Researcher: How does an antibody grip a largely helical surface where greasy side chains lie among acidic and polar ones? The target is a peptidase inhibitor I78 family protein, possibly just one domain of it.

Target: MTNKEILLALQHLIGTRYVPTVKAYITELTGRTRVVGPLDASDRMLDPNRIRIAADDADLITAFSFA

Starting Fv: VH: QVQLVQSGAEVKKPGSSVKVSCKASGGIFRKYTISWVRQAPGQGLEWMGGIIIFIDTANYAQKFQGRVTITADESTSTAYMELSSLRSEDTAVYYCARALPRYLSNHFDYWGRGTLVTVSS VL: DIQMTQSPSTLSASVGDRVTITCRASEGISNYVAWYQQKPGKAPKLLIYKASTLQSGVPSRFSGSRSGTEFTLTISSLQPDDFATYYCQQTLTIYATFGGGTKVEIK

The two are predicted to dock like this:
């Protein structure tokens, strides 16, 4: 899966509540082994293949990015 | 062997609701996505929605948003689809079908036998 | 929404014929297509996923291919058991969209 295809494949999660099992679901759906949740510690390394999950103050998923 | 067993046929009046069950066996239910696909007489396949058991999240086709509710009970390995405000156009066979996210594809490898719901006055 | 345009809607063929059914996606979906067979009164049966991967237990006369956004199901030599309706599905997103179906009938 390309990063563009992954954004399409994950679109149904936008606006849904983040739970920790979302990381495992994304790994199984996309094959990407590096997935960072909104509450995980900052990582200073660049990784264009790592999926980052953003959530708002209500724990609703707002976006996915690659870094 | 994975198996999906659906509840029996139903006859309903317009304006009522129907709840169809889909009991899974032979695998790890928590890892499934269970979708509901209907087929009106002589017509094609229409996806209504599904539930991702892993994250307890339901997604719906826009056409059914507000009328359909899809749930699951992990203790009984059973998914449910409830369709409200029934009309004659809702007369169809309702299938449940399994997808596994780990296949990196949302295809349905196992299907229930279908549940006929007839809506008539 | 990703639409799947399937053709033909009906196909008449004889046992032994090579049968080709086509689906076109409204946008790029890579190889994320599945093919199903359905007989009257029965649930759909998965034949092919990811455009060309044959499901376990499906006869090798079934094959699938992709060219850009166009996807093809081929039956190399039609058998009596193959008279059925066939559907494609895009599988990239959870919002499944099916083609309109192709009924394969006895000529």
């Amino acid at each position: 899966m390309t990063n563009k295809e992954i954004l399409l494949a994950l679109q149904h999660l936008i606006g849904t509540r983040y739970v920790p099992t979302v990381k495992a679901y994304i790994t199984e759906l996309t094959g990407r082994t590096r997935v960072v949740g909104p509450l995980d510690a900052s990582d200073r390394m660049l990784d264009p293949n790592r999926i980052r999950i953003a959530a708002d103050d209500a724990d609703l998923i707002t976006a996915f990015s690659f870094a | 062997q994975v198996q999906l067993v659906q509840s029996g046929a139903e006859v309903k009046k317009p304006g009522s609701s129907v709840k169809v069950s889909c009991k899974a066996s032979g695998g790890i239910f928590r890892k499934y996505t269970i979708s509901w696909v209907r087929q009106a007489p002589g017509q094609g396949l229409e996806w209504m929605g599904g539930i991702i058991i892993f994250i307890d999240t339901a997604n719906y086709a826009q056409k059914f948003q507000g009328r359909v509710t899809i749930t699951a009970d992990e203790s009984t390995s059973t998914a449910y689809m409830e369709l409200s405000s029934l009309r004659s156009e809702d007369t169809a066979v309702y299938y449940c079908a399994r997808a596994l996210p780990r296949y990196l594809s949302n295809h349905f490898d196992y299907w229930g036998r279908g549940t006929l719901v007839t809506v008539s006055s | 929404d990703i639409q799947m345009t399937q053709s033909p809607s009906t196909l008449s063929a004889s046992v032994g014929d090579r049968v080709t059914i086509t689906c076109r996606a409204s946008e790029g979906i890579s190889n994320y297509v599945a093919w199903y067979q359905q007989k009257p009164g029965k649930a759909p049966k998965l034949l092919i996923y990811k455009a060309s991967t044959l499901q376990s237990g499906v006869p090798s006369r079934f094959s699938g291919s992709r060219s850009g956004t166009e996807f093809t199901l081929t039956i190399s030599s039609l058998q009596p058991d193959d008279f059925a309706t066939y559907y494609c599905q895009q599988t990239l997103t959870i919002y499944a969209t099916f083609g309109g179906g192709t009924k394969v009938e006895i000529k």

Modeller: All structures and outcomes here are computed, not measured. Numbering runs sequentially along each chain, without an antibody scheme. Antibody residues are marked heavy-chain or light-chain; unmarked ones are the target's. Each mutant is compared with the template, the best design so far, and replaces it only by improving on it.

Researcher: Heavy-chain F54, in CDR-H2, packs against Y25 and hydrogen-bonds to T21 through its backbone. Is binding after F54G up, down or flat?

Modeller: Down, in the prediction. No reliable pose emerges, so the new contacts are unknown. Glycine probably costs both packing and loop rigidity.

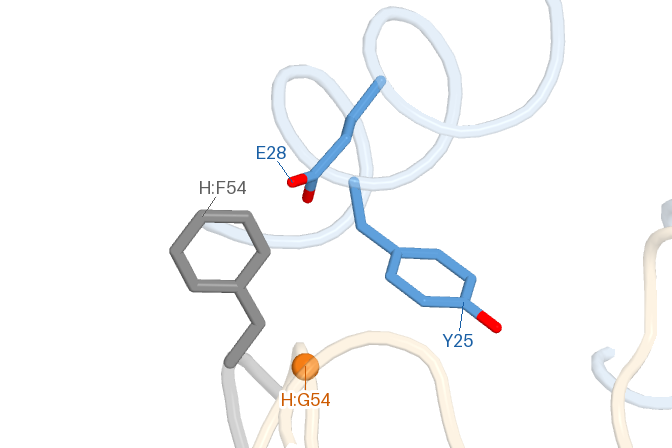
Heavy-chain F54G with Y25 and E28, showing the old side chain in gray, the new in orange and target residues in blue. Throughout, dashed lines are the polar contacts of just the one model drawn; the text follows the consensus of the predictions, so the two can differ.

Researcher: Heavy-chain N59 rests on H12 and hydrogen-bonds to its backbone. Is the N59V mutant a stronger or weaker binder?

Modeller: Stronger, as modelled, and it becomes the template. Valine keeps the packing without the hydrogen bond, suggesting that nonpolar contact suffices here. Elsewhere, heavy-chain Y103 gains a backbone hydrogen bond with E28, while heavy-chain P101 loses packing on E28 and L29.

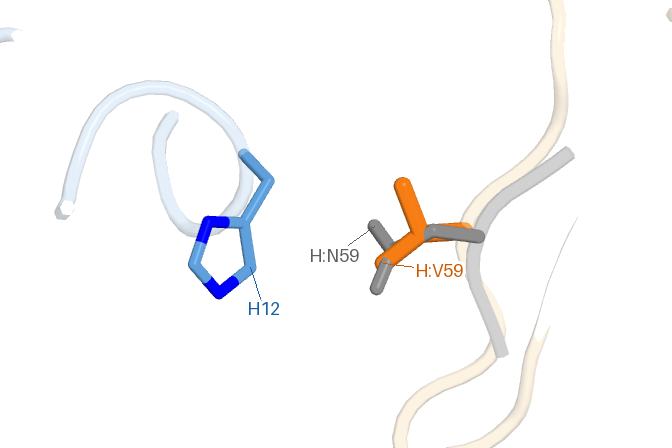
Heavy-chain N59V beside H12.

Researcher: Heavy-chain I55 nestles against T21, V22 and Y25. Is binding better after I55W, or not?

Modeller: Not; it is predicted to be far worse. The mutant has no dependable pose. The indole may be too large for this enclosed spot.

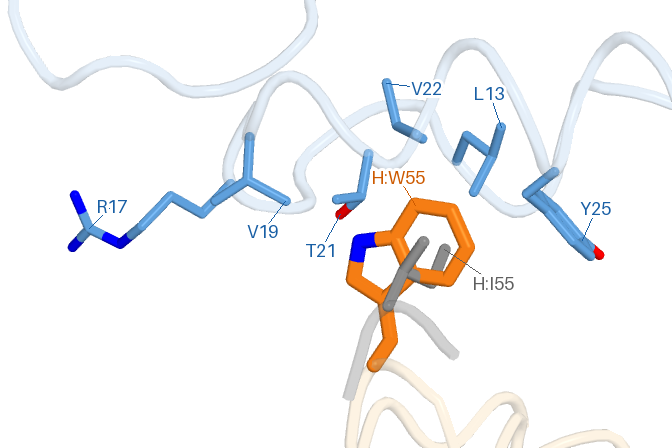
Heavy-chain I55W with L13, R17, V19, T21, V22 and Y25.

Researcher: Light-chain L92, in CDR-L3, lies against E5 and L8. Does L92K gain or lose affinity?

Modeller: It loses a great deal of predicted affinity. Lysine only grazes Q11 and the pose shifts, parting heavy-chain V59 from H12 and heavy-chain F54 from T21, though the latter gains Y25. Despite the nearby glutamate, a charge seems a poor substitute for covering L8.

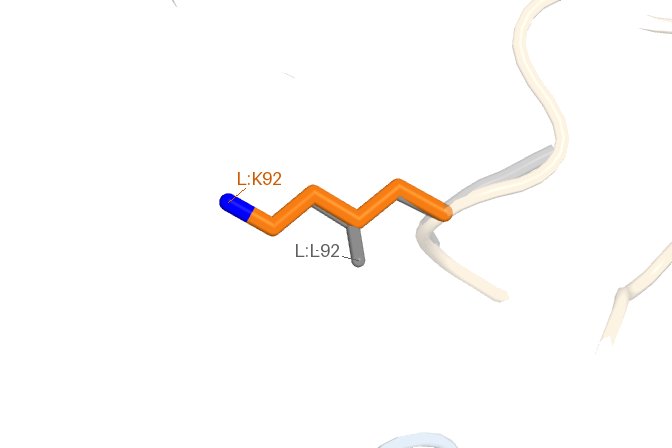
Light-chain L92K, with the old binder overlaid on the new pose and no target residue near enough to draw.

Researcher: Light-chain Y95 packs against H12. In what direction, if any, would Y95F move binding?

Modeller: Predicted binding stays about where it is, so tyrosine remains. Phenylalanine still meets H12, which suggests that the hydroxyl adds little.

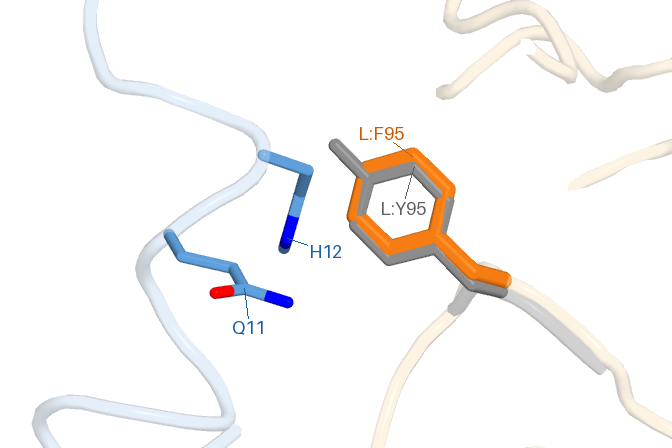
Light-chain Y95F with Q11 and H12.

Researcher: Back to light-chain L92, on E5 and L8. After L92F, is binding up, down or flat?

Modeller: Computed binding is down. The ring reaches both residues, and heavy-chain Y103 gains a backbone hydrogen bond with L29, but light-chain T93 loses L8. Shape apparently matters here as well as greasiness.

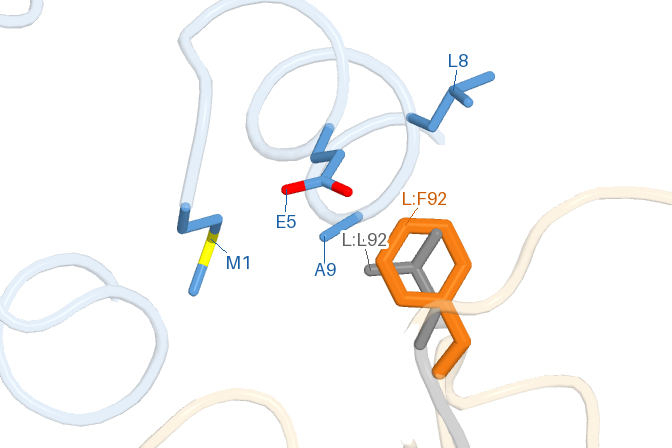
Light-chain L92F with M1, E5, L8 and A9.

Researcher: In this template, heavy-chain F54 touches T21 and A24, with its backbone bonded to T21. Does F54I make a stronger binder or a weaker one?

Modeller: A stronger one, by prediction, and this is the new template. Isoleucine gives up A24 but keeps both interactions with T21, and heavy-chain Y103 adds a backbone hydrogen bond with L29. A branched side chain may supply the packing and stiffness that glycine lacks, while fitting more easily than a ring.

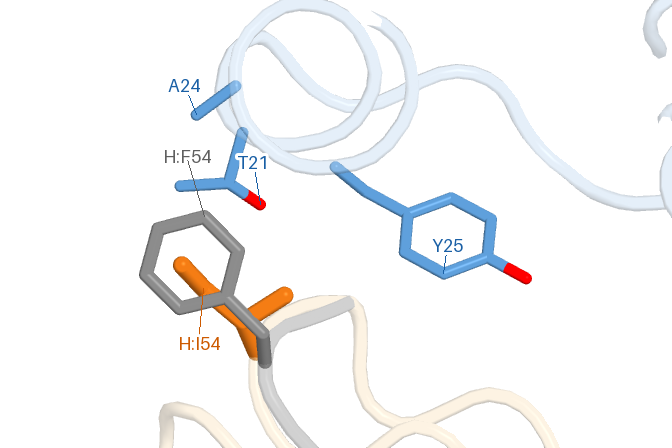
Heavy-chain F54I with T21, A24 and Y25.

Researcher: Heavy-chain P101, in CDR-H3, sits on Y25 and shares a backbone hydrogen bond with L29. Does P101G bind better, or not?

Modeller: Not; the modelled binding is much worse. The hydrogen bond survives, but the Y25 contact goes. Proline likely both covers the tyrosine and braces the loop.

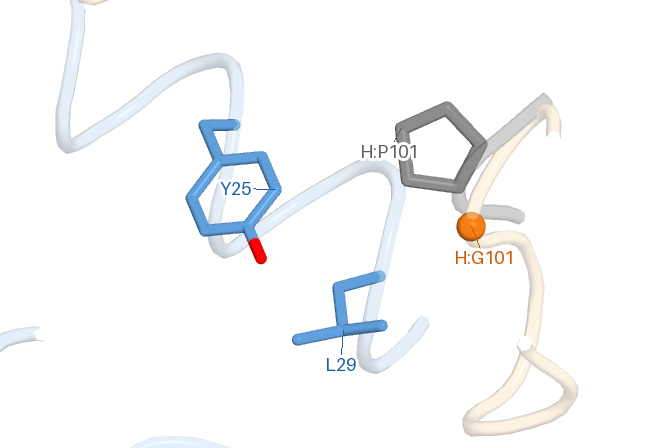
Heavy-chain P101G with Y25 and L29.

Researcher: Light-chain L92 now packs against L8. Explain whether L92D gains or loses affinity.

Modeller: It is expected to lose heavily. Aspartate merely brushes A9, and heavy-chain R102 loses a salt bridge with E28, although heavy-chain I54 picks up Y25. Leaving L8 uncovered and putting an acid near E5 could both hurt.

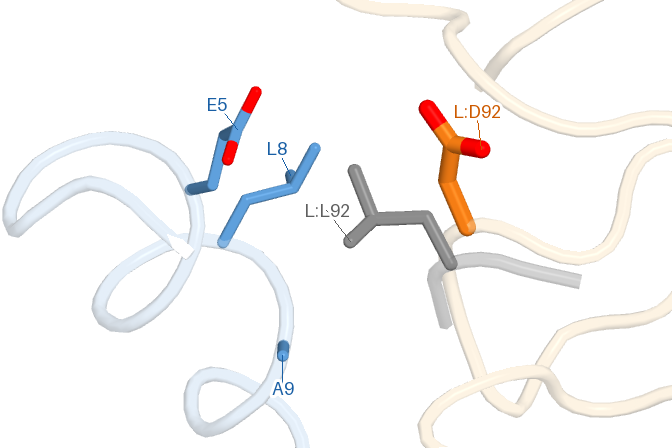
Light-chain L92D with E5, L8 and A9.

Researcher: Heavy-chain L104 contacts M1 and L29, and its backbone bonds to that of L29. Which way, if any, would L104R move binding?

Modeller: Upward, in the prediction, so the template takes it. Arginine lies along L29 and G31. Heavy-chain P101 gains packing on L29, light-chain Y32 on M1 and light-chain Y95 on Q11, while the CDR-H3 backbone hydrogen bonds to E28 and L29 disappear. No salt bridge appears, so the benefit may come from the redistributed packing.

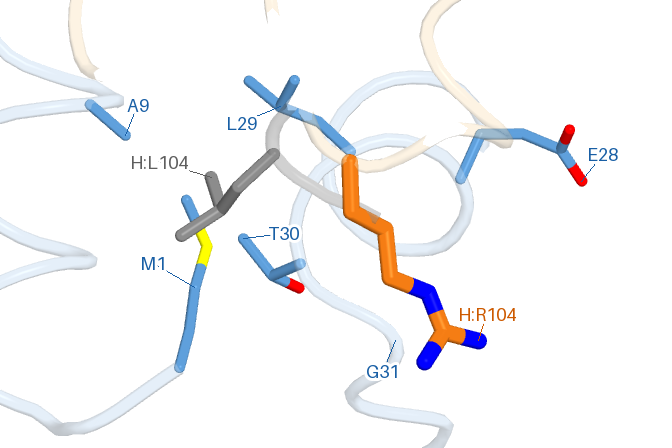
Heavy-chain L104R with M1, A9, E28, L29, T30 and G31.

Researcher: Heavy-chain N106 scarcely reaches L29. Up, down or flat after N106W?

Modeller: Predicted binding goes down. Yet tryptophan packs against Y25 and L29, heavy-chain K31 gains a salt bridge with E28, and heavy-chain I54 reaches Y25. These added contacts do not explain the loss.

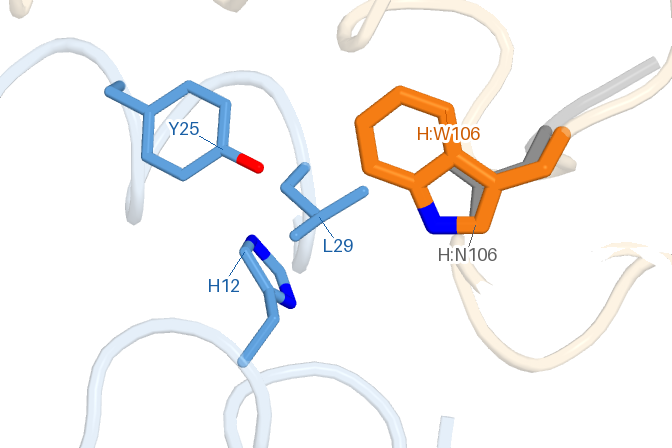
Heavy-chain N106W with H12, Y25 and L29.

Researcher: Heavy-chain I52 leans on Y25. Is I52Y stronger or weaker than the template?

Modeller: Far weaker, as computed. Tyrosine spans H12 and Y25, and heavy-chain R104 gains contacts with T30 and the E28 backbone. However, heavy-chain I54 loses its hydrogen bond and packing with T21, and light-chain Y95 loses Q11. The larger ring probably pries CDR-H2 from its seat.

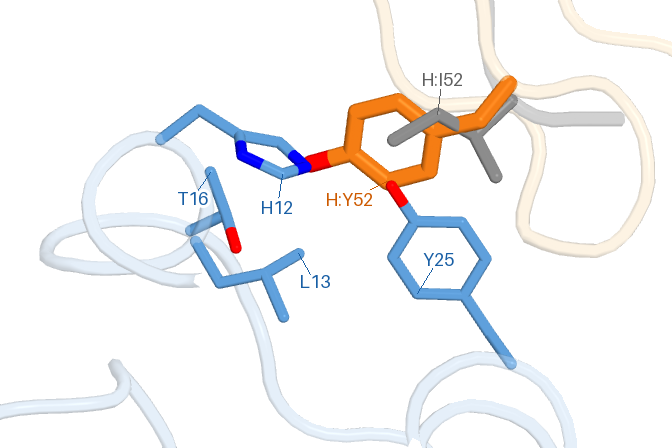
Heavy-chain I52Y with H12, L13, T16 and Y25.

Researcher: Light-chain Y32, in CDR-L1, touches M1. Is binding better after Y32L?

Modeller: No, it is essentially unchanged in the prediction, and tyrosine stays. Leucine makes no lasting target contact, and light-chain S30 loses its hydrogen bond to E5. This edge seems to contribute little.

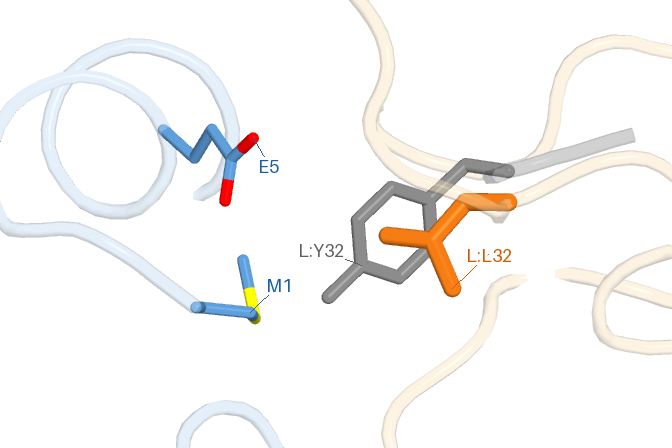
Light-chain Y32L with M1 and E5.

Researcher: Heavy-chain V59 rests on H12. Does V59I gain or lose affinity?

Modeller: Neither; predicted affinity is roughly conserved, so valine stays. Isoleucine also packs on H12, while light-chain L92 slips off E5. Either branched side chain appears adequate.

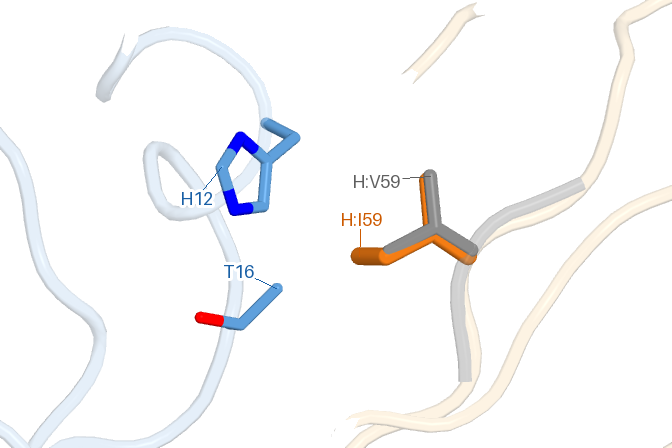
Heavy-chain V59I with H12 and T16.

Researcher: Light-chain Y95 now meets Q11 as well as H12. In what direction, if any, does Y95F move binding on this template?

Modeller: Modelled binding hardly moves, and the template stands. Both contacts persist, again implying that the ring does the work.

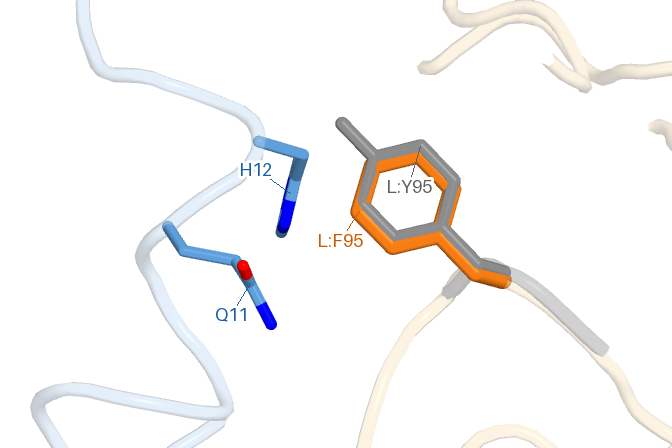
Light-chain Y95F with Q11 and H12.

Researcher: Light-chain S30 hydrogen-bonds to E5. Is binding after S30A up, down or flat?

Modeller: About flat, by prediction, so serine stays. Alanine makes only glancing contact with E5. Water can probably replace this peripheral bond at little cost.

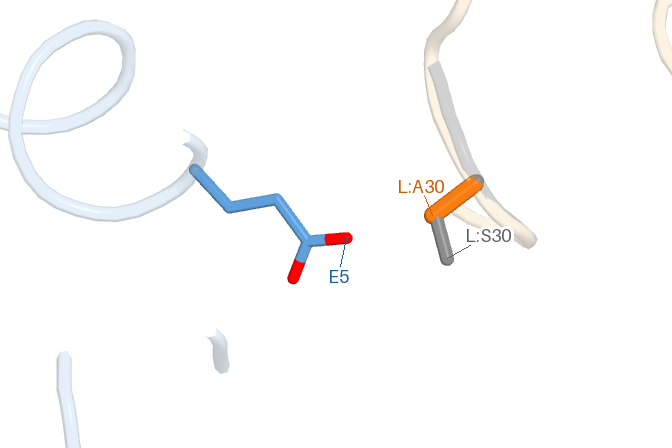
Light-chain S30A beside E5.

Researcher: Which design comes out best overall?

Modeller: The one carrying heavy-chain F54I+N59V+L104R. It is predicted to bind far better than the starting Fv, with a confidently modelled interface.

Final Fv: VH: QVQLVQSGAEVKKPGSSVKVSCKASGGIFRKYTISWVRQAPGQGLEWMGGIIIIIDTAVYAQKFQGRVTITADESTSTAYMELSSLRSEDTAVYYCARALPRYRSNHFDYWGRGTLVTVSS VL: DIQMTQSPSTLSASVGDRVTITCRASEGISNYVAWYQQKPGKAPKLLIYKASTLQSGVPSRFSGSRSGTEFTLTISSLQPDDFATYYCQQTLTIYATFGGGTKVEIK

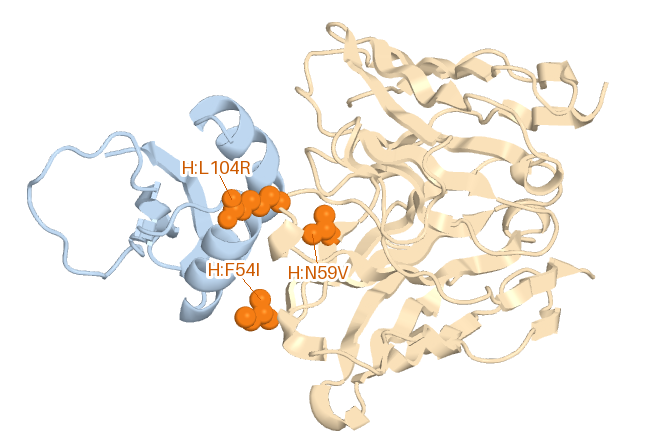
The final complex, with the target pale blue, the binder pale orange and side chains differing from the start as orange spheres.

Researcher: What does this target want from a binder?

Modeller: The predictions favor compact nonpolar side chains around T21, V22 and Y25: isoleucine at heavy-chain 52, 54 and 55, with the backbone hydrogen bond to T21 intact, and proline at heavy-chain 101. They favor leucine at light-chain 92 over L8, and arginine at heavy-chain 104 along L29 and G31. H12 accepts valine or isoleucine at heavy-chain 59, and tyrosine or phenylalanine at light-chain 95. The CDR-L1 contacts with M1 and E5 look dispensable.

They disfavor glycine at heavy-chain 54 and 101, either charge or phenylalanine at light-chain 92, and large aromatics at heavy-chain 52, 55 and 106, even where those add contacts.